The starting design is a nanobody that lies across two helices and a strand of a bacterial molybdopterin synthase catalytic subunit.

Target: MDITKTIAQLKQEPGFAENVGMLLAHNGVVRGWSRGDGKPVSAVTVKVDHDKIEALRQEYEQKPGIFRVLIEACEGTLKPGDDLLFIIVAGALREDVKPVLAEVLDRVKDEAVTKSEAKLA

Starting nanobody: QVQLVESGGGLVQPGGSLRLSCAASGRNVHNLRINWVRQPPGKGLEWVSGIKAYGSIILYADSVEGRFTIIRDNDKKMVYLQMTSLKTEDTAVYYCARTGQFPNDLKYEGQGTQVTVSS

This is the structural model for those sequences.
Amino acid sequence: MDITKTIAQLKQEPGFAENVGMLLAHNGVVRGWSRGDGKPVSAVTVKVDHDKIEALRQEYEQKPGIFRVLIEACEGTLKPGDDLLFIIVAGALREDVKPVLAEVLDRVKDEAVTKSEAKLA
Amino acid sequence: QVQLVESGGGLVQPGGSLRLSCAASGRNVHNLRINWVRQPPGKGLEWVSGIKAYGSIILYADSVEGRFTIIRDNDKKMVYLQMTSLKTEDTAVYYCARTGQFPNDLKYEGQGTQVTVSS
């Protein structure tokens, strides 16, 4: 996903100007070290449940004050610096948008994405 | 899988009224944001109206605001477009579509329903 281009396209959707006061974007990136033990990471293999991603996108898009939810999870073997995950939430107020991004991010990681890290020897 | 099937089109005179129906079936249809789009003769698709499953967002194109009403009945899994004060410019095939995964992405699979406004 190109976040800048995607946001520009989203701004052209009917009703955007009337209903959106905030867009919040999450860009998960492969870190060069493991959260668990701090050791160097050479690659991350990611599997994605695309049906679960679409179900979560639809569920959170219907939350109060939310105009749109977009989710792209990157699948395959990824290296440090590569993108893992994109989430964009557009809605009326920061009180509507911030909790929704936080919750859908956690749900996507818990329910729709499986990853395994390869370490440097 | 989601299916959206349109019905209720017909021939009406200018100033007349007509009510279109969209029957939704499949998984999680109660969570879908539903839209009406139309294709006038010889022209591209034009967005008409949209409604969230829950909450306050109901949207109309400027050309239909005040004349068309979008209505949702989640118990019956139906979305309606109540059209009044119809004009010849409203002549089109009308489709029921869901919001997709990308910006401006509207997904529809039905054949549409023809509305013809003619004296």
């Amino acid at each position: 996903m190109d976040i800048t281009k995607t946001i520009a396209q989203l701004k052209q959707e009917p009703g955007f100007a009337e209903n959106v006061g905030m867009l919040l974007a999450h860009n998960g990136v492969v870190r060069g070290w493991s959260r668990g033990d701090g050791k160097p990471v050479s690659a991350v293999t990611v599997k994605v449940d695309h049906d679960k991603i679409e179900a979560l996108r639809q569920e959170y898009e219907q939350k109060p004050g939310i105009f749109r939810v977009l989710i792209e999870a990157c699948e395959g073997t990824l290296k440090p610096g590569d993108d893992l995950l994109f989430i964009i939430v557009a809605g009326a107020l920061r009180e509507d948008v911030k909790p929704v991004l936080a919750e859908v991010l956690d749900r996507v990681k818990d329910e729709a994405v499986t990853k395994s890290e390869a370490k440097l020897a | 899988q989601v299916q959206l099937v349109e019905s209720g089109g017909g021939l009406v005179q200018p100033g007349g009224s007509l009510r279109l129906s969209c029957a939704a079936s499949g998984r999680n249809v109660h969570n879908l944001r539903i839209n009406w789009v139309r294709q006038p003769p010889g022209k591209g698709l034009e967005w008409v109206s949209g409604i969230k499953a829950y909450g306050s967002i109901i949207l109309y194109a400027d050309s239909v605001e005040g004349r068309f009403t979008i209505i949702r009945d989640n118990d019956k899994k139906m979305v309606y477009l109540q059209m009044t004060s119809l004009k010849t410019e409203d002549t089109a095939v009308y489709y029921c579509a869901r919001t997709g995964q990308f910006p401006n992405d509207l997904k529809y699979e039905g054949q549409g329903t023809q509305v013809t406004v003619s004296s």

Numbering runs sequentially along each chain. The nanobody's Asn31 and residues 52 to 54 gather around target Gln62, its Gly100 and Phe102 make backbone hydrogen bonds to target Arg68, and its Pro103 nestles against the target's first helix. All structures and outcomes here come from computational prediction, with nothing measured in an assay.

Step 1 is Q101T+P103L. Gln101 only grazes the target, while Pro103 rests on target Thr6, Gln9, Leu10 and Leu70. Predicted affinity is lower, and no reliable pose emerges. Losing the proline's fit could be responsible, though the mutations are not separated.

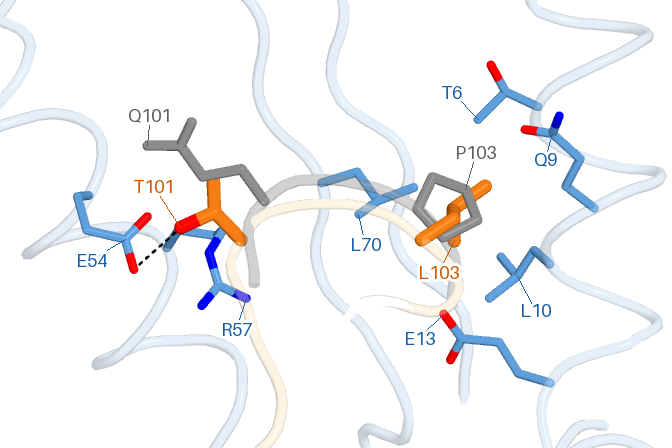
Q101T+P103L near target Thr6, Glu54 and Leu70, with old side chains gray, new ones orange and target residues blue. In every panel, a dashed line is a polar contact in that particular model; the discussion ignores those that don't recur across predictions.

Step 2, R33F+P103Q, replaces the same proline along with Arg33, which hydrogen-bonds to the backbone of target Phe67. The pair lowers predicted affinity. The nanobody's placement becomes uncertain, so new contacts cannot be assigned.

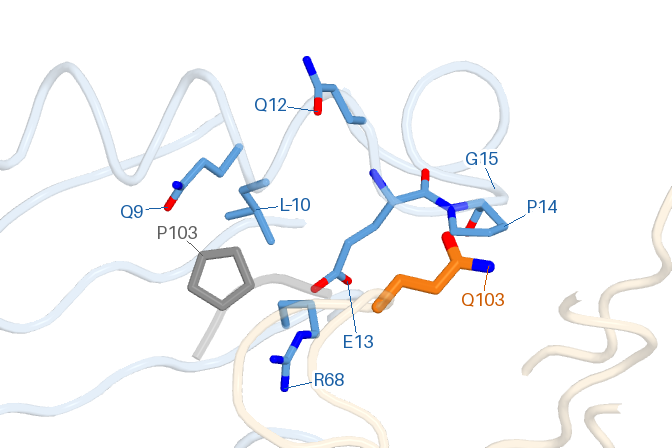
P103Q laid onto the earlier pose, near target Gln9, Leu10 and Glu13.

In step 3, L32D+R33K, Arg33 changes together with Leu32, which leans on target Gln58. Predicted affinity is lower, again without a dependable pose. Either the new negative charge or the loss of arginine's reach might be at fault.

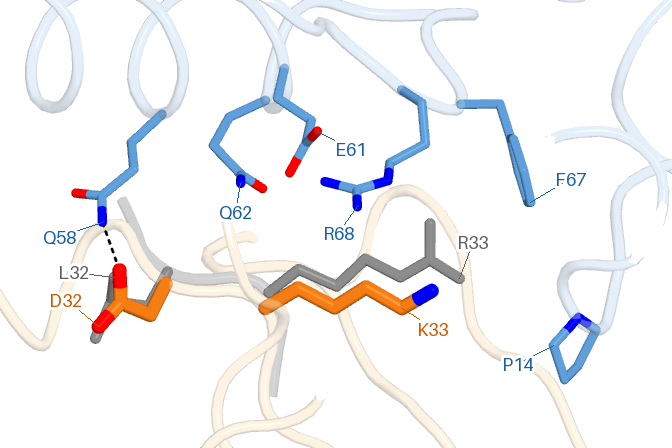
L32D+R33K near target Gln58, Glu61 and Phe67.

Step 4 tries P103K alone, at the contact with the target's first helix and Leu70. Predicted affinity falls and the pose is unresolved. A flexible, charged lysine probably substitutes poorly for a compact ring on this partly hydrophobic patch.

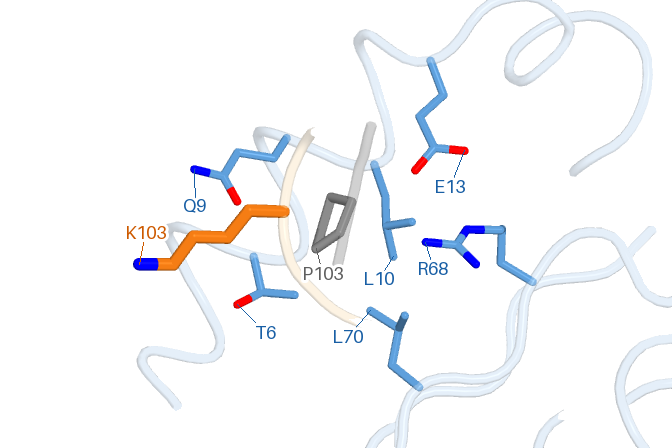
P103K near target Thr6, Gln9, Leu10 and Leu70.

Step 5 is A53G. Ala53 touches target Gln62 and makes a backbone hydrogen bond to it. Predicted affinity is much higher, and this becomes the working design. Gly53 keeps the bond without the packing. Elsewhere, nanobody Arg98 loses both its salt bridge to target Glu54 and its unfavorable closeness to target Arg57, and nanobody Thr99 loses its bond to that arginine. These changes do not readily explain the gain; glycine's backbone freedom may relax the loop.

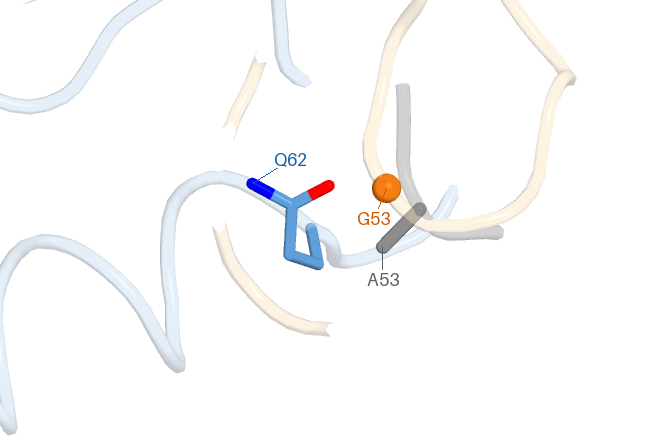
A53G beside target Gln62.

Step 6 brings T99V+F102L. Thr99 now only brushes target Arg57 and Arg68, and Phe102 has its backbone bond to the latter. The result is lower predicted affinity. Leu102 keeps that bond, while Val99 bonds through backbone to target Arg57 and lies against Arg68. However, nanobody Arg33 now approaches target Arg68, and repulsion may outweigh the added contacts.

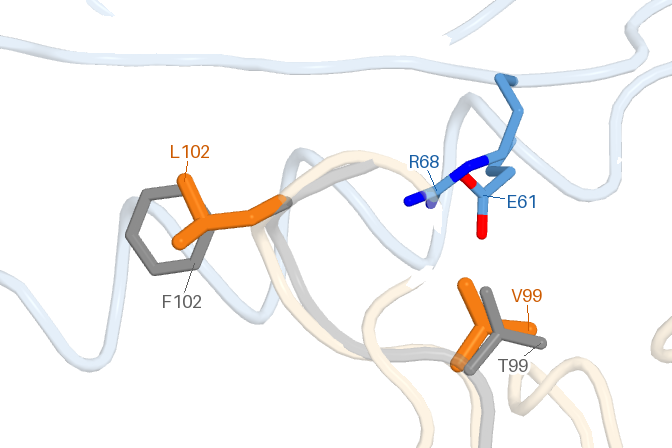
T99V+F102L near target Glu61 and Arg68.

Step 7, Y54G+F102W, removes a tyrosine resting on target Gln62 and enlarges the residue bonded to target Arg68. Predicted affinity rises, so both mutations join the working design. Trp102 keeps the backbone bond and reaches target Met1 and Glu72. Gly54 hardly meets target Gln62, which also loses its bonds to nanobody Asn31 and Gly53. The larger ring or the freer loop could supply the benefit.

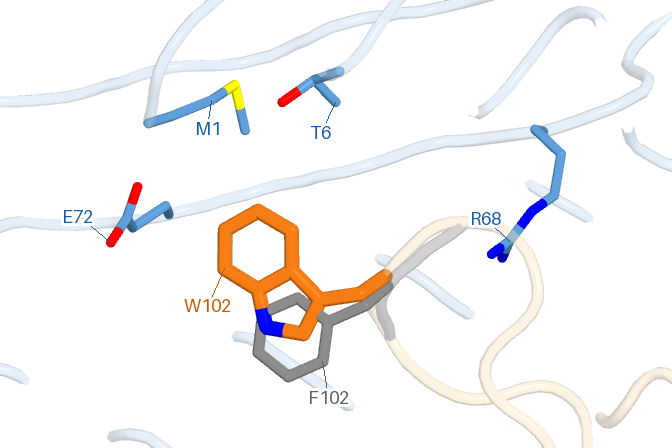
F102W among target Met1, Thr6, Arg68 and Glu72.

Step 8 combines N31R+R33K+K52A. Asn31 touches target Gln58 and Gln62, Arg33 holds target Phe67, and Lys52 lies along target Gln62 while hydrogen-bonding to the target backbone at Lys63 and Ile66. Predicted affinity drops sharply. Arg31 adds contact with target Glu59, but Lys33 scarcely reaches the target and Ala52 lets go. The lost hydrogen bonds are a plausible cause.

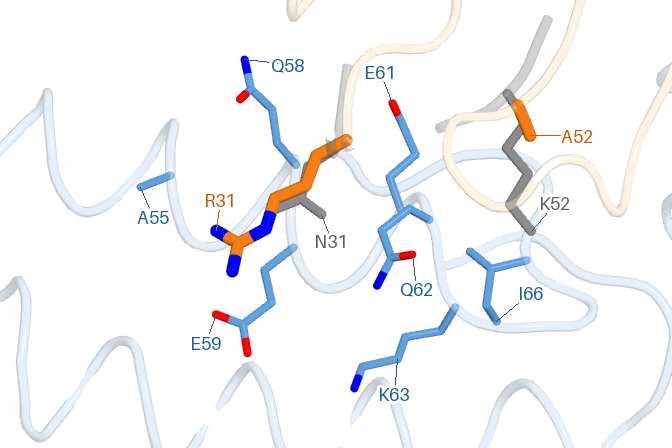
N31R and K52A near target Gln58, Gln62, Lys63 and Ile66.

Step 9, I34M+K52N+I58T, changes that backbone-binding lysine and two isoleucines with no lasting target contact. Predicted affinity is lower. None of the new residues engages the target steadily. Asparagine is probably too short to replace lysine, although the other mutations could affect the nanobody's own structure.

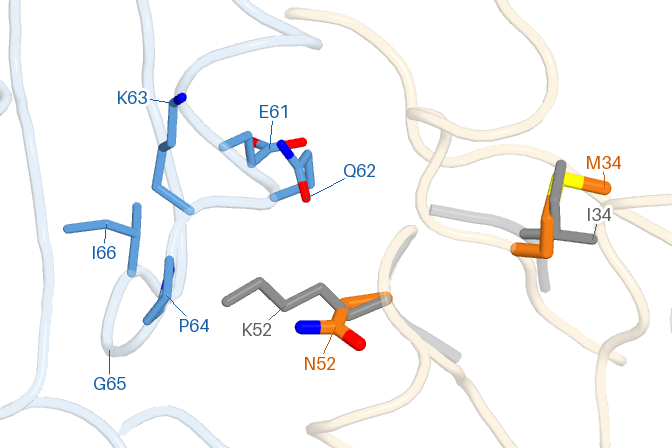
K52N and I34M, with target residues Glu61 through Ile66.

Step 10 is K52D+G100T, altering Lys52 and the glycine bonded to target Arg68. Predicted affinity is much lower. Thr100 keeps its backbone bond, but Asp52 loses the lysine's contacts. Aspartate cannot donate hydrogen bonds to backbone carbonyls, which may explain part of the loss.

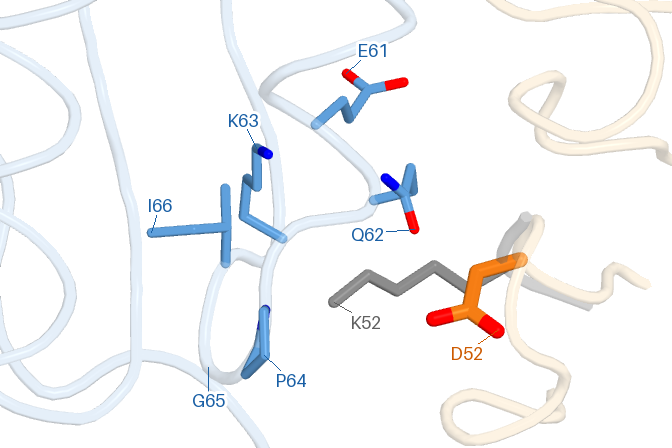
K52D near target Gln62, Lys63 and Ile66.

Step 11, L59T+P103F, changes Leu59, which covers target Pro14 and Gly15, and the proline on the target's first helix. Predicted affinity declines. Thr59 retains only target Pro14, and Phe103 sits on target Glu13 and Pro14, apparently too bulky for the proline's site.

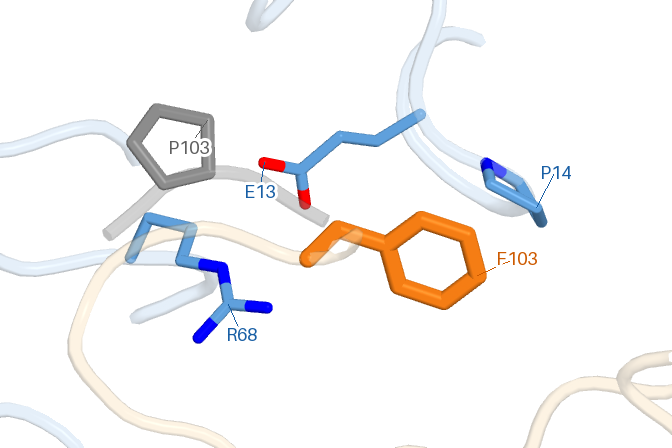
P103F near target Glu13, Pro14 and Arg68, with the old binder laid onto the new pose.

Step 12 makes the single mutation G100E at the backbone contact with target Arg68. Predicted affinity comes out far lower. The bond survives and nanobody Gln101 even gains hydrogen bonds, so the contacts offer no explanation. The loop may need a shape that glycine adopts more easily.

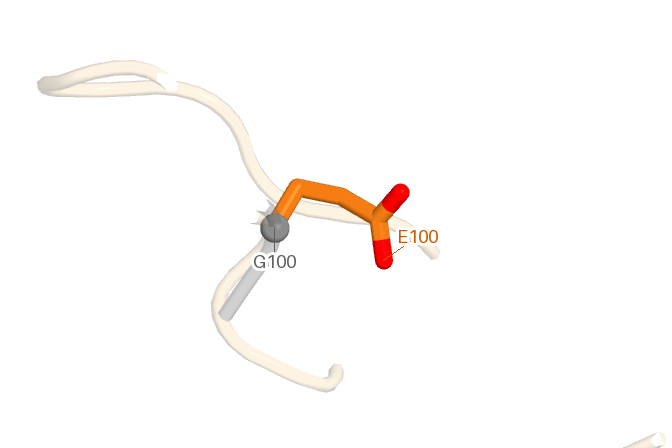
G100E, with no target residue close enough to draw.

Step 13 applies P103K to the current working design, where the proline still meets target Thr6, Gln9, Leu10 and Leu70. Predicted affinity falls steeply, with no trustworthy pose. Lysine seems just as ill-suited in this background.

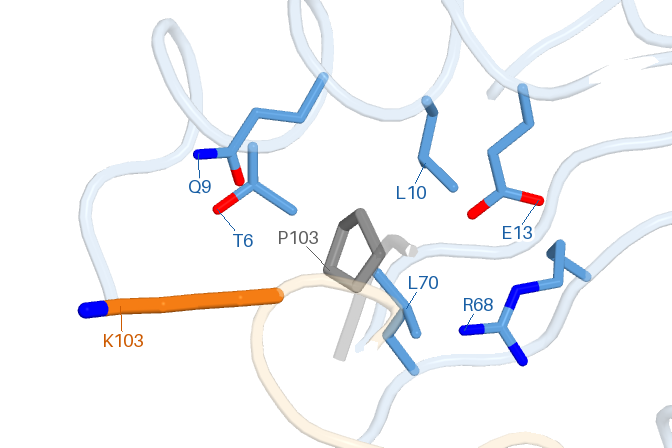
P103K beside target Thr6, Gln9, Leu10 and Leu70.

Step 14 is G53H, at a glycine that just skims target Gln62. Predicted affinity is lower. Histidine restores packing on that glutamine, as alanine once provided, which suggests that flexibility here is worth more than contact.

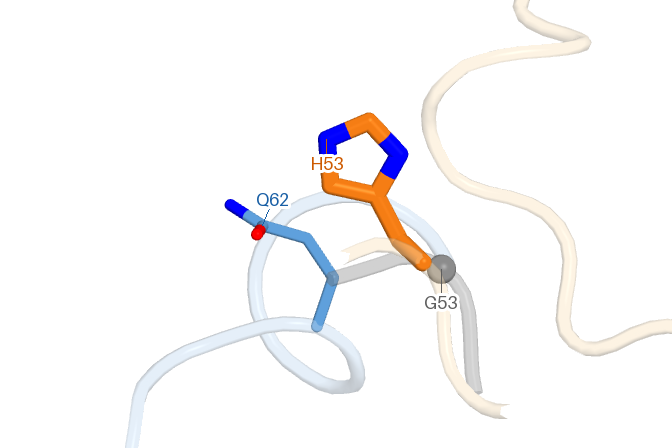
G53H beside target Gln62.

Step 15, P103A, puts a small side chain where proline meets the target's first helix and Leu70. Much lower predicted affinity follows. Ala103 leaves that patch for target Glu13, and nanobody Trp102 loses target Met1. Small size alone seems insufficient, so the ring's shape and rigidity probably matter.

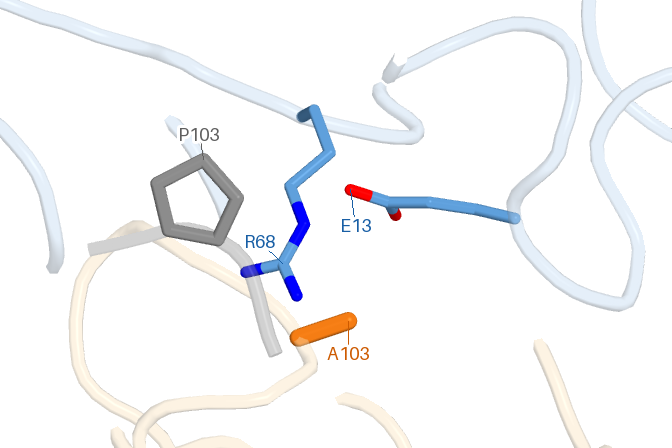
P103A near target Glu13 and Arg68, with the old binder laid onto the new pose.

Step 16 tries N31M+G54Q+L59I. Asn31 contacts target Gln58 and Gln62, Gly54 grazes the latter, and Leu59 covers target Pro14 and Gly15. Predicted affinity is essentially unchanged, and the working design stays. Met31 and Gln54 gain backbone bonds to target Gln62, and Ile59 keeps leucine's contacts. Nanobody Leu32 slips off target Gln58, perhaps offsetting the gains.

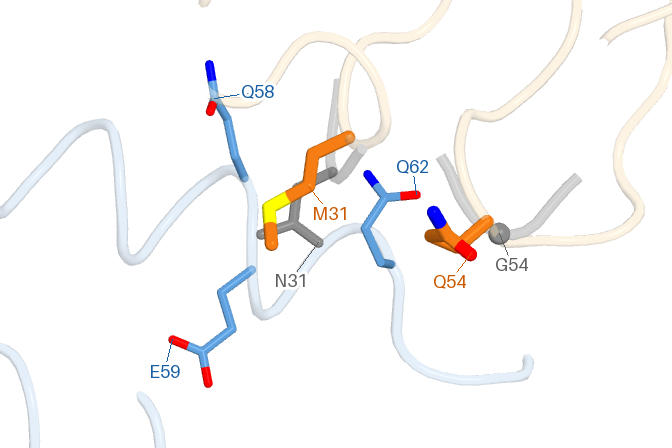
N31M and G54Q near target Gln58, Glu59 and Gln62.

Step 17 is N31K+W102F+P103F, involving the asparagine on target Gln58 and Gln62, the tryptophan on target Met1 and Glu72, and the helix-facing proline. Predicted affinity is far lower. Lys31 touches target Glu59 and Gln62. Phe102 takes over much of the proline's site, Phe103 moves to target Glu13 and Pro14, and nanobody Asn104 loses its hydrogen bonds. This loop displacement is a likely cost.

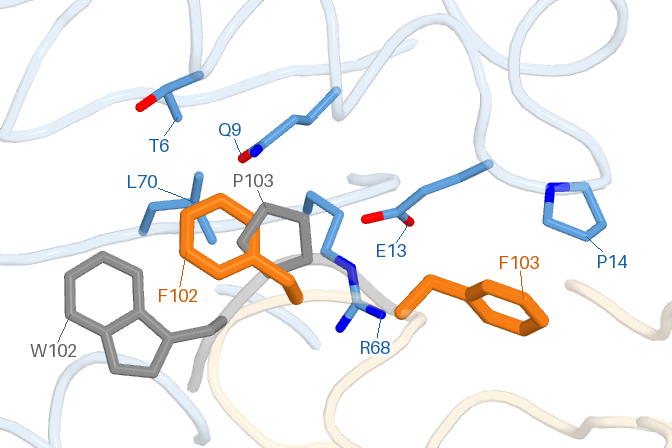
W102F and P103F near target Thr6, Glu13 and Leu70, with the old binder laid onto the new pose.

Step 18, N31K+R33S+W102L, changes the same asparagine and tryptophan, plus the arginine holding target Phe67. Predicted affinity is higher, and all three mutations are carried forward. The pose shifts: Lys31 rests on target Gln62, Ser33 brushes target Glu61, and Leu102 keeps the bond to target Arg68. Nanobody Lys52 trades its old contacts for a salt bridge with target Glu13 and packing on target Phe67, while nanobody Asn28 bonds to target Gln62. The new arrangement may explain the gain, but no single mutation can be credited.

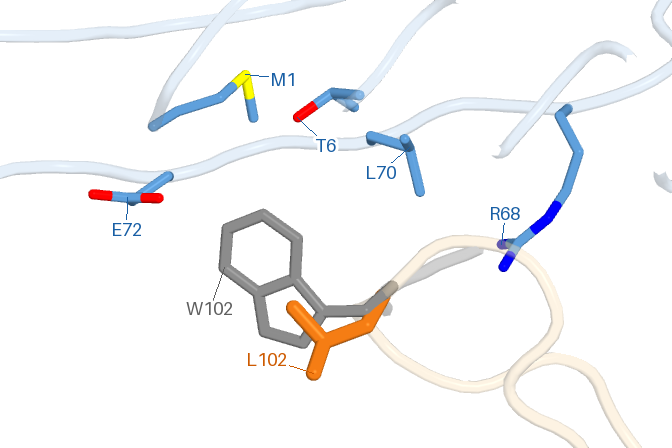
W102L near target Met1, Arg68 and Glu72.

Step 19, K31N, returns the lysine on target Gln62 to asparagine. Predicted affinity is much lower. Asn31 spreads across target Gln58, Glu59 and Gln62, yet the nanobody loses its Lys52 salt bridge and backbone bonds at Asn28 and Gly53. Lys31 therefore appears to support the shifted pose.

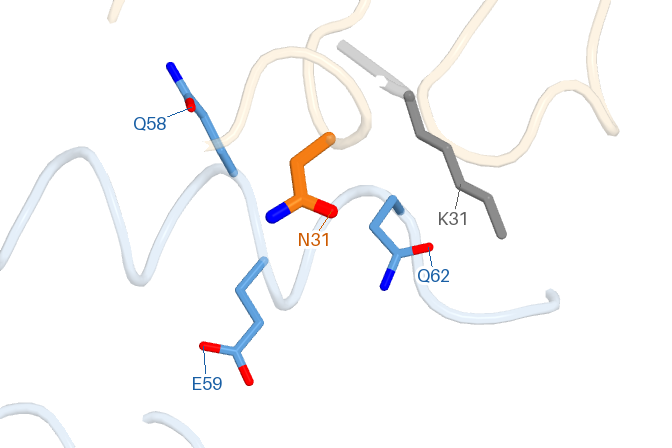
K31N near target Gln58, Glu59 and Gln62, with the old binder laid onto the new pose.

The best design is the one from step 18, carrying N31K+R33S+A53G+Y54G+F102L relative to the start. Its predicted affinity is much higher than the starting nanobody's, and its interface is modelled with confidence.

Final nanobody: QVQLVESGGGLVQPGGSLRLSCAASGRNVHKLSINWVRQPPGKGLEWVSGIKGGGSIILYADSVEGRFTIIRDNDKKMVYLQMTSLKTEDTAVYYCARTGQLPNDLKYEGQGTQVTVSS

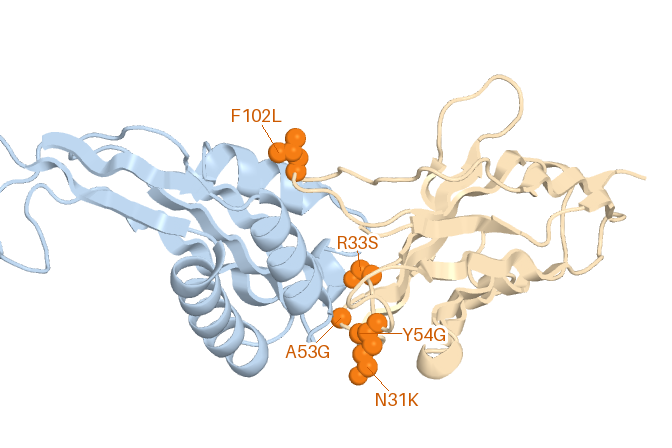
The final complex, with the target pale blue, the nanobody pale orange and side chains that differ from the start as orange spheres.

Against this target, the predictions favor a binder with proline at 103, seated on target Thr6, Gln9 and Leu70, and glycine at 100, within a loop that makes backbone bonds to target Arg57 and Arg68. Position 102 is more permissive, keeping its bond as phenylalanine, tryptophan or leucine when the proline is present.

They also favor glycine at 53 and, less certainly, 54; in the final pose these bond backbone to backbone with target Ile66 and Gln62. Long, positive lysines suit binder position 52, reaching target Glu13, and position 31 in the shifted pose, alongside a small serine at 33. The predictions argue against replacing the binder's Pro103, shortening its Lys52, or adding side chains at 53 or 100, even when doing so creates new contacts.